The starting design is a nanobody that meets its target, a SnoaL-like domain-containing protein from Gemmatimonadota, mainly through its CDR3 loop.

Target sequence: MAPPDPHRAVIDRYLAAYNGFNVPGMLEVLHPEVEFRNLAGGEVTAEAHGRAEFRALAERAVTLFRSRRQAVRGYRAEGERAWITVEYEGVLAADLGPELRAGDTLRLTGRSTFVFRDGLIAELVDES

Starting nanobody: QVQLVESGGGLVQAGGSLRLSCAASGSNIIFNIMGWYRQAPGKQREVVATSTSQGRTDYADSVKGRFTISRDNDKNTVDLQMNNLKPEDTADYYCRATLYISKSYHVDYWGQGTQVTVSS

Co-folded model of the target and the binder:
């Protein structure tokens, strides 16, 4: 059995914190200068520059869900870069639009790209 | 629920200025991105300027140095100050607000638009 990839271990900590609504835990694995972007259909729908902006985004995102979970289905790493395929499930806490109602379950397959610096996540791109 | 209402459009001579304002109502949501788009007759809608909830701004090359976007998260407004207007700026201007939920899930809200006409 090969030893765990240290980048995979950091990603697992990030996702466990995400799934547990643990924003401080998510921040612990982020570089102070972290760059985050979410792409939906090629368009940026959210971005954060540095931990403080990421915290604000993450704290707000927590309020939108009763539960949420990302589960890794694929993993690949090259140098200081890693990327994952995830199965995503989330249950909305609020009405956000005609087709996005409180109690609705959101499901999708997504991809995340990670760039590491000093053992921390310095860049995160989520896309789907 | 959420409604975006634009104001401030009108007729102005080239070289003049206008200030567009957009107010979001029906929610206390702080949108991840708010911005202004425009569409001239016979053309595709194009981005003019955007602002994140943290105050980061971006501008189309054609308006840099002439237009300034500003945003007030407490009032849930986004304004566009347009200086040194040119006939090429003539268009319907639309306010857009994007609420990021997760991954591909997001909601875009659009205003009904306000007309800007720049005469030579």
């Amino acid at each position: 059995m090969a030893p765990p990839d240290p980048h995979r271990a950091v990603i697992d900590r990030y996702l466990a914190a995400y799934n547990g609504f643990n924003v401080p835990g998510m921040l612990e694995v982020l570089h102070p200068e972290v760059e985050f972007r979410n792409l939906a259909g090629g368009e940026v729908t959210a971005e954060a520059h540095g931990r403080a902006e990421f915290r604000a985004l993450a704290e707000r995102a927590v309020t939108l869900f009763r539960s949420r979970r990302q589960a890794v289905r694929g993993y690949r790493a090259e140098g200081e870069r890693a990327w994952i395929t995830v199965e995503y499930e989330g249950v909305l806490a609020a009405d956000l639009g005609p087709e996005l109602r409180a109690g609705d379950t959101l499901r999708l397959t997504g991809r995340s790209t990670f760039v590491f610096r000093d053992g921390l996540i310095a860049e995160l791109v989520d896309e789907s | 629920q959420v409604q975006l209402v634009e104001s401030g459009g009108g007729l102005v001579q080239a070289g003049g200025s206008l200030r567009l304002s957009c107010a979001a109502s029906g929610s206390n949501i702080i949108f991840n991105i708010m911005g202004w788009y425009r569409q001239a007759p016979g053309k595709q809608r194009e981005v003019v300027a955007t602002s994140t909830s943290q105050g980061r701004t971006d501008y189309a090359d054609s308006v840099k140095g002439r237009f300034t976007i500003s945003r007030d998260n407490d009032k849930n407004t986004v304004d566009l100050q347009m200086n040194n207007l040119k006939p090429e700026d003539t268009a319907d201007y639309y306010c857009r607000a994007t609420l990021y939920i997760s991954k591909s899930y997001h909601v875009d809200y659009w205003g009904q638009g306000t007309q800007v006409t720049v005469s030579s």

Residues are numbered sequentially along each chain, without an antibody numbering scheme. In CDR3, Tyr100 lies against target Asn38, Thr45, Ala46 and Leu57, Ile101 occupies a hydrophobic patch, and Lys103 forms a salt bridge with target Asp126. CDR1 and CDR2 add contacts around target Thr45, Glu53 and Arg60. All structures and effects on binding described here are computational judgments from a model of the interface, not measurements. Each candidate is built from, and compared with, the best design so far, called the incumbent.

## Candidate 1

Changing Arg56 to Phe, Ile101 to Glu and Tyr105 to Ile is predicted to be strongly deleterious. No reliable binding arrangement emerges, so only the old contacts offer clues. Phenylalanine cannot reproduce the salt bridge to target Glu53, and glutamate probably suits the nonpolar patch around target Phe65 and Leu96 poorly.

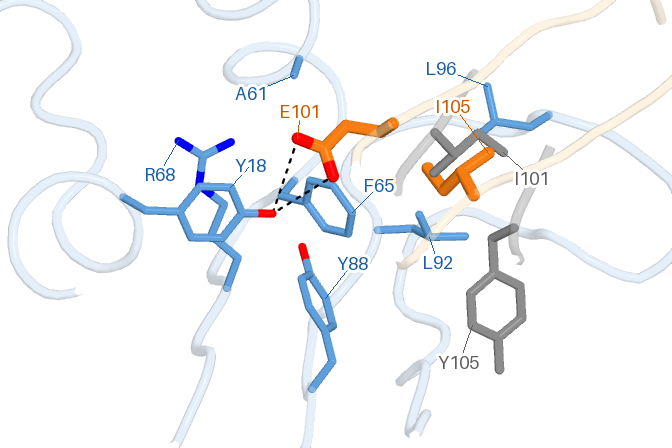
Ile101 to Glu and Tyr105 to Ile, with old side chains gray, new ones orange and target residues, including Phe65, Tyr88 and Leu96, blue. Each close-up shows one of several predicted models, with close polar atoms joined by dashes; the text goes by what most predictions agree on, which may be fewer bonds.

## Candidate 2

Ile30 to Tyr, Tyr100 to Thr and Tyr105 to Ile are together predicted to be neutral. Thr100 no longer reaches target Leu57 but hydrogen-bonds to target Thr45, which may compensate. Ile105 still rests on target Leu106 and Leu108, while losing a hydrogen bond to the target's Arg107 backbone. The starting design stays.

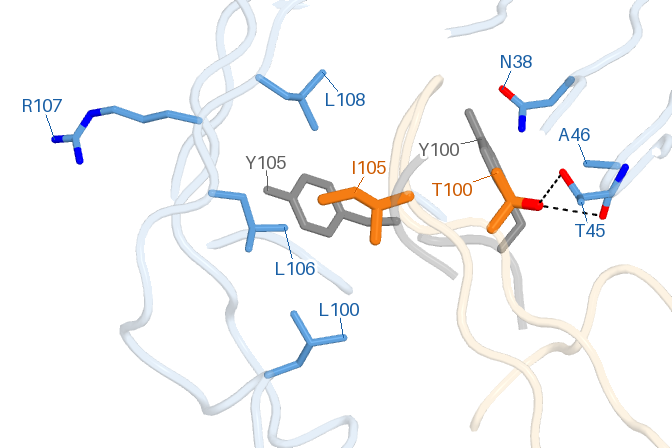
Tyr100 to Thr and Tyr105 to Ile, with target Asn38, Thr45, Leu106 and Leu108.

## Candidate 3

For Thr98 to Asp, Tyr100 to Trp and Lys103 to Glu, the prediction is strongly deleterious. Trp100 retains much of the old packing, but Asp98 hardly reaches target Thr45. Glu103 keeps hydrogen bonds to target Gln70 and Ser112, yet puts a negative charge beside target Asp126. Exchanging a salt bridge for repulsion is a likely contributor.

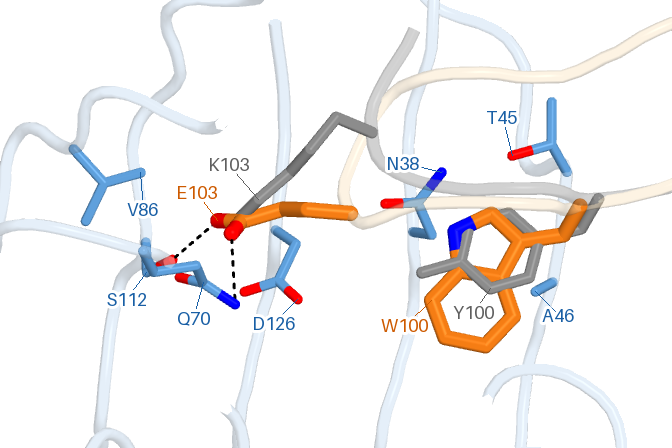
Lys103 to Glu and Tyr100 to Trp, with target Asn38, Gln70, Ser112 and Asp126.

## Candidate 4

Ile30 to Leu, Gln54 to Asp and Tyr105 to Arg leave predicted binding about the same. Asp54 sits near the like charge of target Glu53, and Arg105 keeps contact with target Leu106 but not Leu108. Gains such as Leu30 leaning on target Arg60 may offset these costs, or the positions may simply be tolerant. None of the changes is kept.

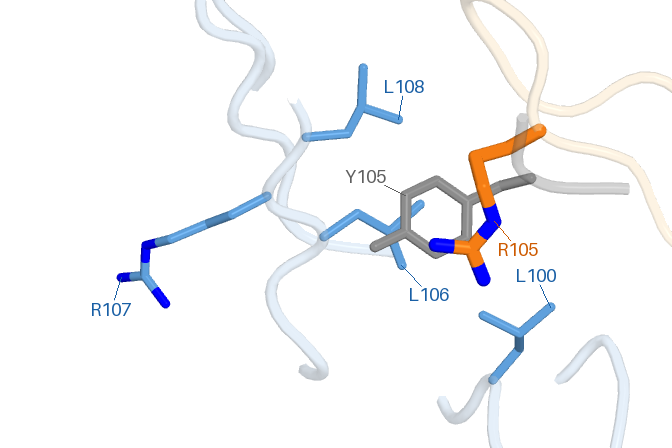
Tyr105 to Arg, with target Leu100, Leu106, Arg107 and Leu108.

## Candidate 5

The single change Lys103 to Arg is predicted to be beneficial. Arginine preserves the salt bridge to target Asp126 and the hydrogen bonds to target Asn38, Gln70 and Ser112, and adds one to the target's Arg111 backbone. Its broad guanidinium group can serve more partners than lysine's amine, which plausibly outweighs the loss of contact between binder Ser104 and target Ser128. This candidate becomes the incumbent.

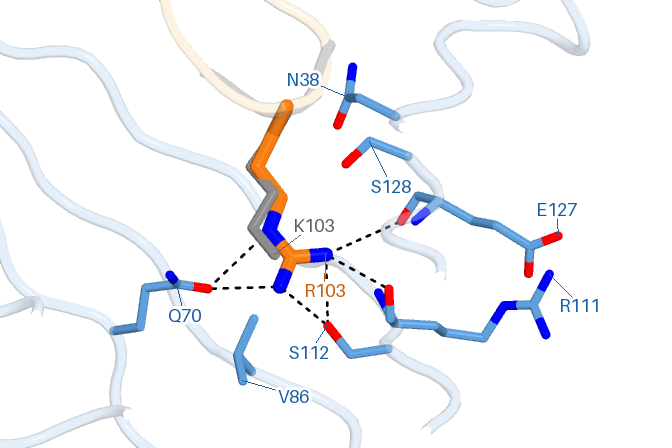
Lys103 to Arg, with target Asn38, Gln70, Arg111 and Ser112.

## Candidate 6

Gln54 to Gly, Ser102 to Ala and Tyr105 to Ser have a beneficial predicted effect. Ala102 gives up hydrogen bonds to target Tyr18 and Tyr88 but stays against the rings of target Phe65 and Tyr88, a reasonable setting for a methyl group. Gly54 and Ser105 largely withdraw from the interface, while binder Arg56 gains a salt bridge to target Glu47. Smaller side chains may let the loops settle better, though no single change can be credited. All three are carried forward.

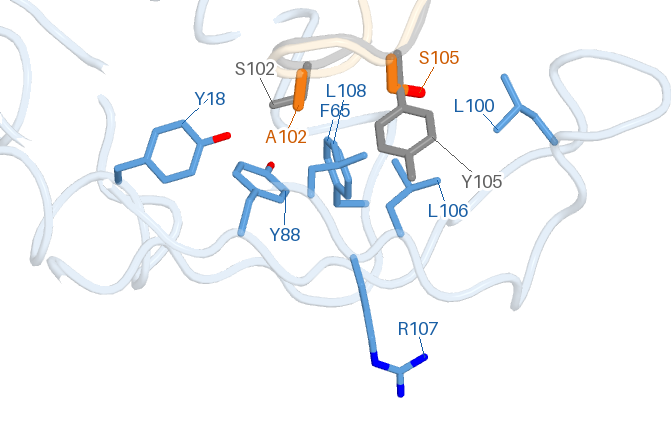
Ser102 to Ala and Tyr105 to Ser, with target Phe65, Tyr88, Leu106 and Leu108.

## Candidate 7

Combining Asn32 to Val, Arg56 to Ser and Arg103 to Leu is predicted to be highly deleterious. Val32 still touches target Ala46, but Ser56 loses the salt bridges to target Glu47 and Glu53. Leu103 finds packing partners, yet its side chain cannot bond to target Gln70, Ser112 or Asp126. Nonpolar bulk seems a poor substitute for these polar interactions.

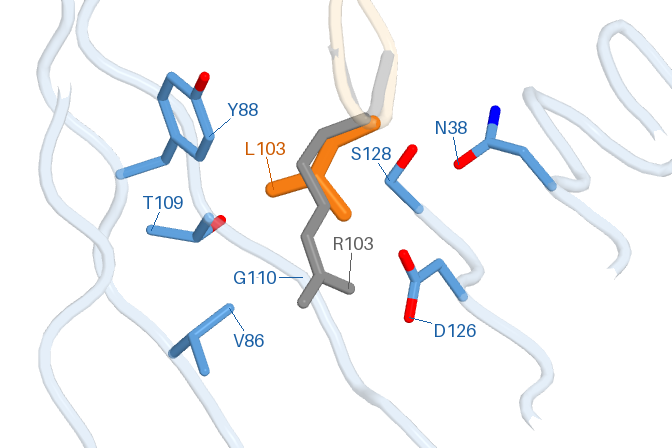
Arg103 to Leu, with target Asn38, Tyr88, Gly110 and Asp126.

## Candidate 8

With Gly54 to Thr, Thr98 to Trp and Tyr100 to Leu, the computed effect is deleterious. Thr54 gains contact with target Glu53 and Leu57, and Trp98 remains on target Thr45. Leu100, however, keeps only target Asn38, and binder Asn32, Ile33 and Thr52 also lose contacts. A looser fit along the target strand from Thr45 to Glu47 may explain the decline.

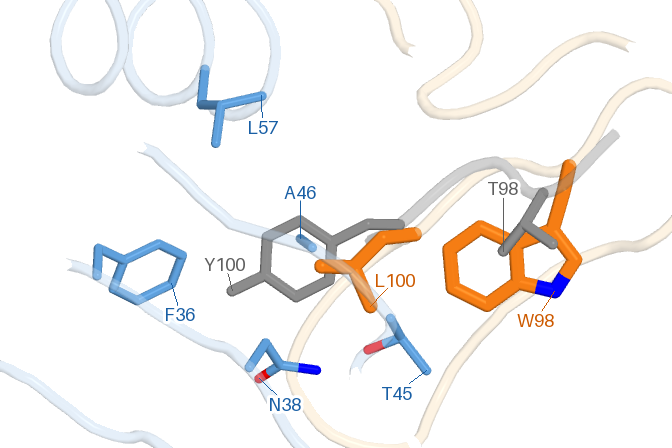
Tyr100 to Leu and Thr98 to Trp, with target Asn38, Thr45, Ala46 and Leu57.

## Candidate 9

Ile30 to Val, Leu99 to Val and Tyr100 to Ile are predicted to be strongly deleterious. Val30 stays on target Arg60, but Val99 loses target Leu96 and Ile100 retains only target Thr45. Binder Thr98 and His106 also slip off that threonine. The shorter CDR3 side chains appear to shed packing without supplying hydrogen bonds in return.

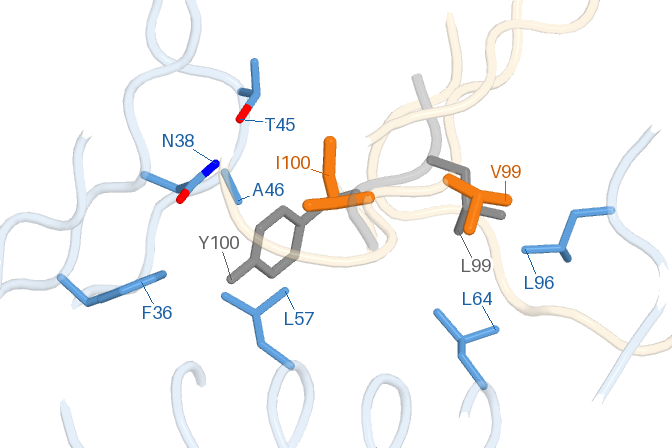
Tyr100 to Ile and Leu99 to Val, with target Thr45, Leu57, Leu64 and Leu96.

## Candidate 10

On its own, Thr98 to Ile is predicted to be neutral. Both branched side chains lie against target Thr45, suggesting that the binder's hydroxyl contributes little here. The incumbent keeps its threonine.

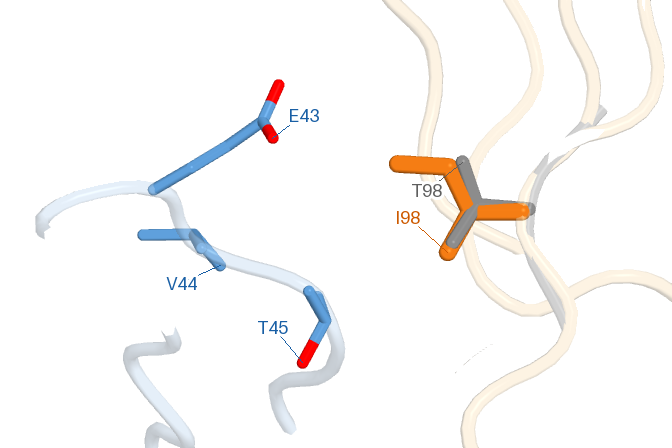
Thr98 to Ile, with target Glu43, Val44 and Thr45.

## Candidate 11

Changing Ile30 to Asp makes no appreciable difference to predicted binding. Aspartate might be expected to pair with target Arg60, but it merely touches that residue, as isoleucine does, without a salt bridge. The change is not adopted.

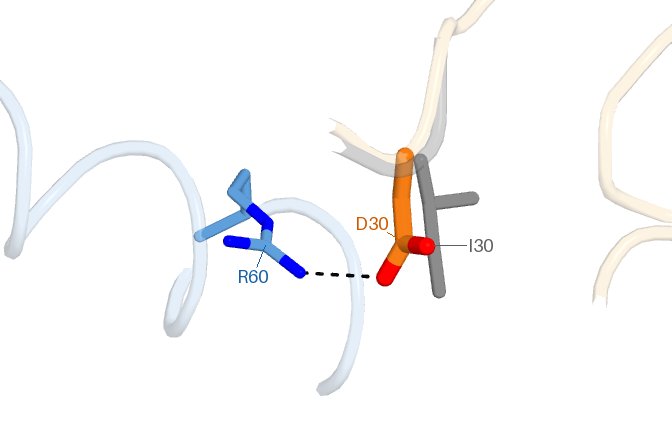
Ile30 to Asp, with target Arg60.

## Candidate 12

Thr52 to Tyr, Tyr100 to Ile and Arg103 to Gly give a severely deleterious prediction. The nanobody cannot be placed with confidence, so its new contacts are unknown. Glycine necessarily removes the side chain that bonds to target Gln70, Ser112 and Asp126, and losing the ring of binder Tyr100 may add to the cost.

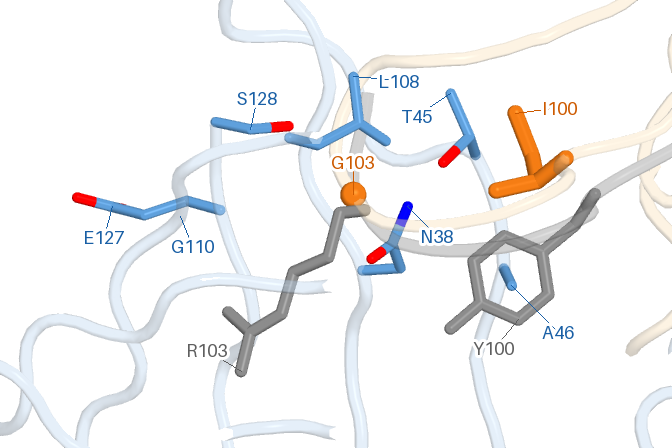
Arg103 to Gly and Tyr100 to Ile, with target Asn38, Thr45, Ala46 and Gly110.

## Candidate 13

Together, Thr98 to Ile, Leu99 to Phe and Ile101 to Val are predicted to be beneficial. Phe99 keeps contact with target Leu96 and extends to Arg60 and Leu64 on a target helix. Val101 still meets target Phe65 and Leu96, and Ile98 still meets target Thr45. Since the change at 98 is neutral alone, the ring's wider reach is a plausible explanation, although it is not tested separately. This candidate becomes the incumbent.

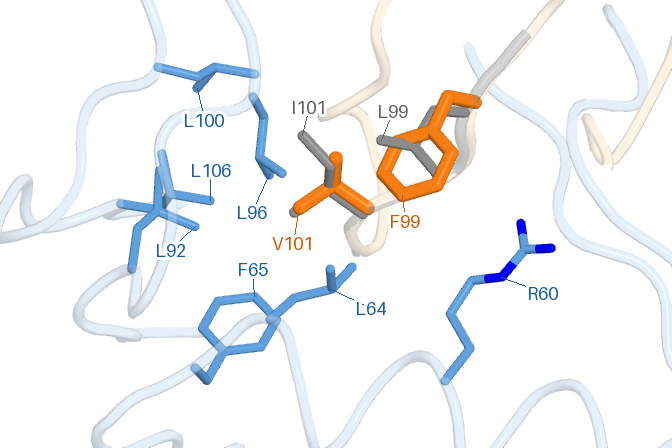
Ile101 to Val and Leu99 to Phe, with target Arg60, Leu64, Phe65 and Leu96.

## Candidate 14

For Asn32 to Gly, Arg56 to Lys and Arg96 to His, the modelled effect is strongly deleterious. Gly32 only grazes target Ala46, and the salt bridges from binder 56 to target Glu47 and from binder 96 to target Glu43 both disappear. Lysine retains the positive charge, so arginine's reach and shape may matter as well.

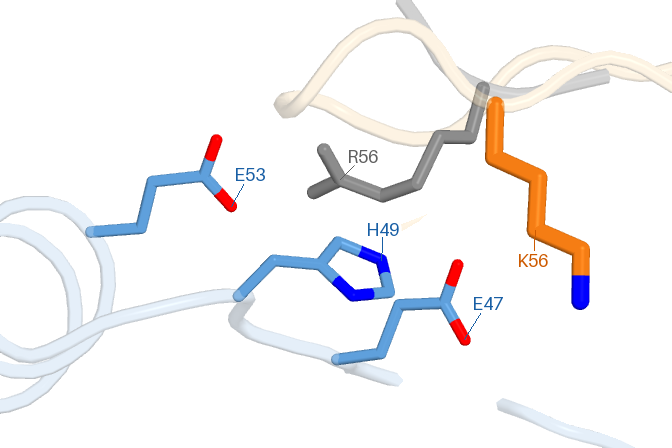
Arg56 to Lys, with target Glu47, His49 and Glu53.

## Candidate 15

Ile29 to Leu, Arg103 to Thr and Ser104 to Val are predicted to be highly deleterious. Leu29 makes no lasting contact, while Val104 gains packing against target Tyr88, Leu106 and Leu108. That gain apparently cannot make up for the short Thr103, which touches target Asp126 but forms neither arginine's salt bridge nor its hydrogen bonds.

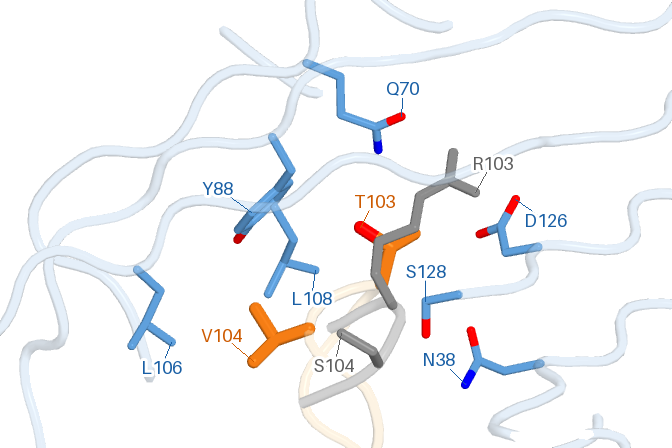
Arg103 to Thr and Ser104 to Val, with target Gln70, Tyr88, Leu108 and Asp126.

## What the target wants

The best design is candidate 13, predicted to be far better than the start. It carries Gln54 to Gly, Thr98 to Ile, Leu99 to Phe, Ile101 to Val, Ser102 to Ala, Lys103 to Arg and Tyr105 to Ser.

Final nanobody: QVQLVESGGGLVQAGGSLRLSCAASGSNIIFNIMGWYRQAPGKQREVVATSTSGGRTDYADSVKGRFTISRDNDKNTVDLQMNNLKPEDTADYYCRAIFYVARSSHVDYWGQGTQVTVSS

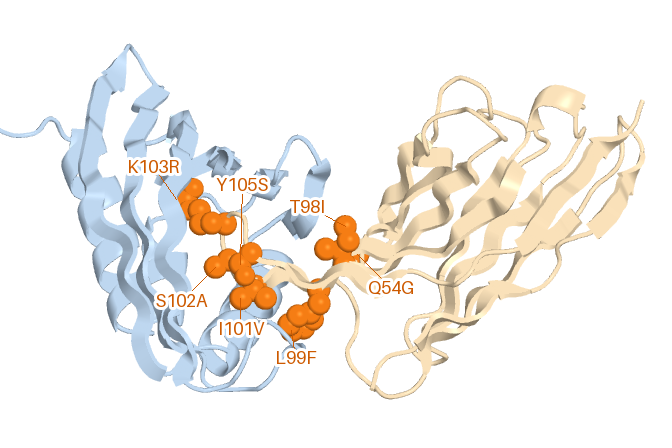
The whole final complex, with the target pale blue, the binder pale orange and side chains that differ from the start as orange spheres.

The predictions most clearly favor arginine at binder position 103, pairing with target Asp126 and hydrogen-bonding to target Gln70, Ser112 and the Arg111 backbone. It is the only improvement isolated by a single change.

The other preferences are inferred from grouped changes. They favor a large hydrophobic residue at binder 99, an aliphatic one at 101 and a small one at 102, together covering target Leu64, Phe65, Tyr88 and Leu96. Tyrosine at binder 100 spans target Asn38, Thr45, Ala46 and Leu57, although a hydrogen-bonding threonine appears tolerable. Arginines at binder 56 and 96 complement target Glu47 and Glu43. Binder positions 30, 54 and 105 accept varied side chains, and 98 takes threonine or isoleucine.

The predictions disfavor designs with an acidic or uncharged residue at binder 103, glutamate at 101, leucine or isoleucine at 100, or replacements for the arginines at 56 and 96. They favor broader hydrophobic packing when these charged anchors stay in place.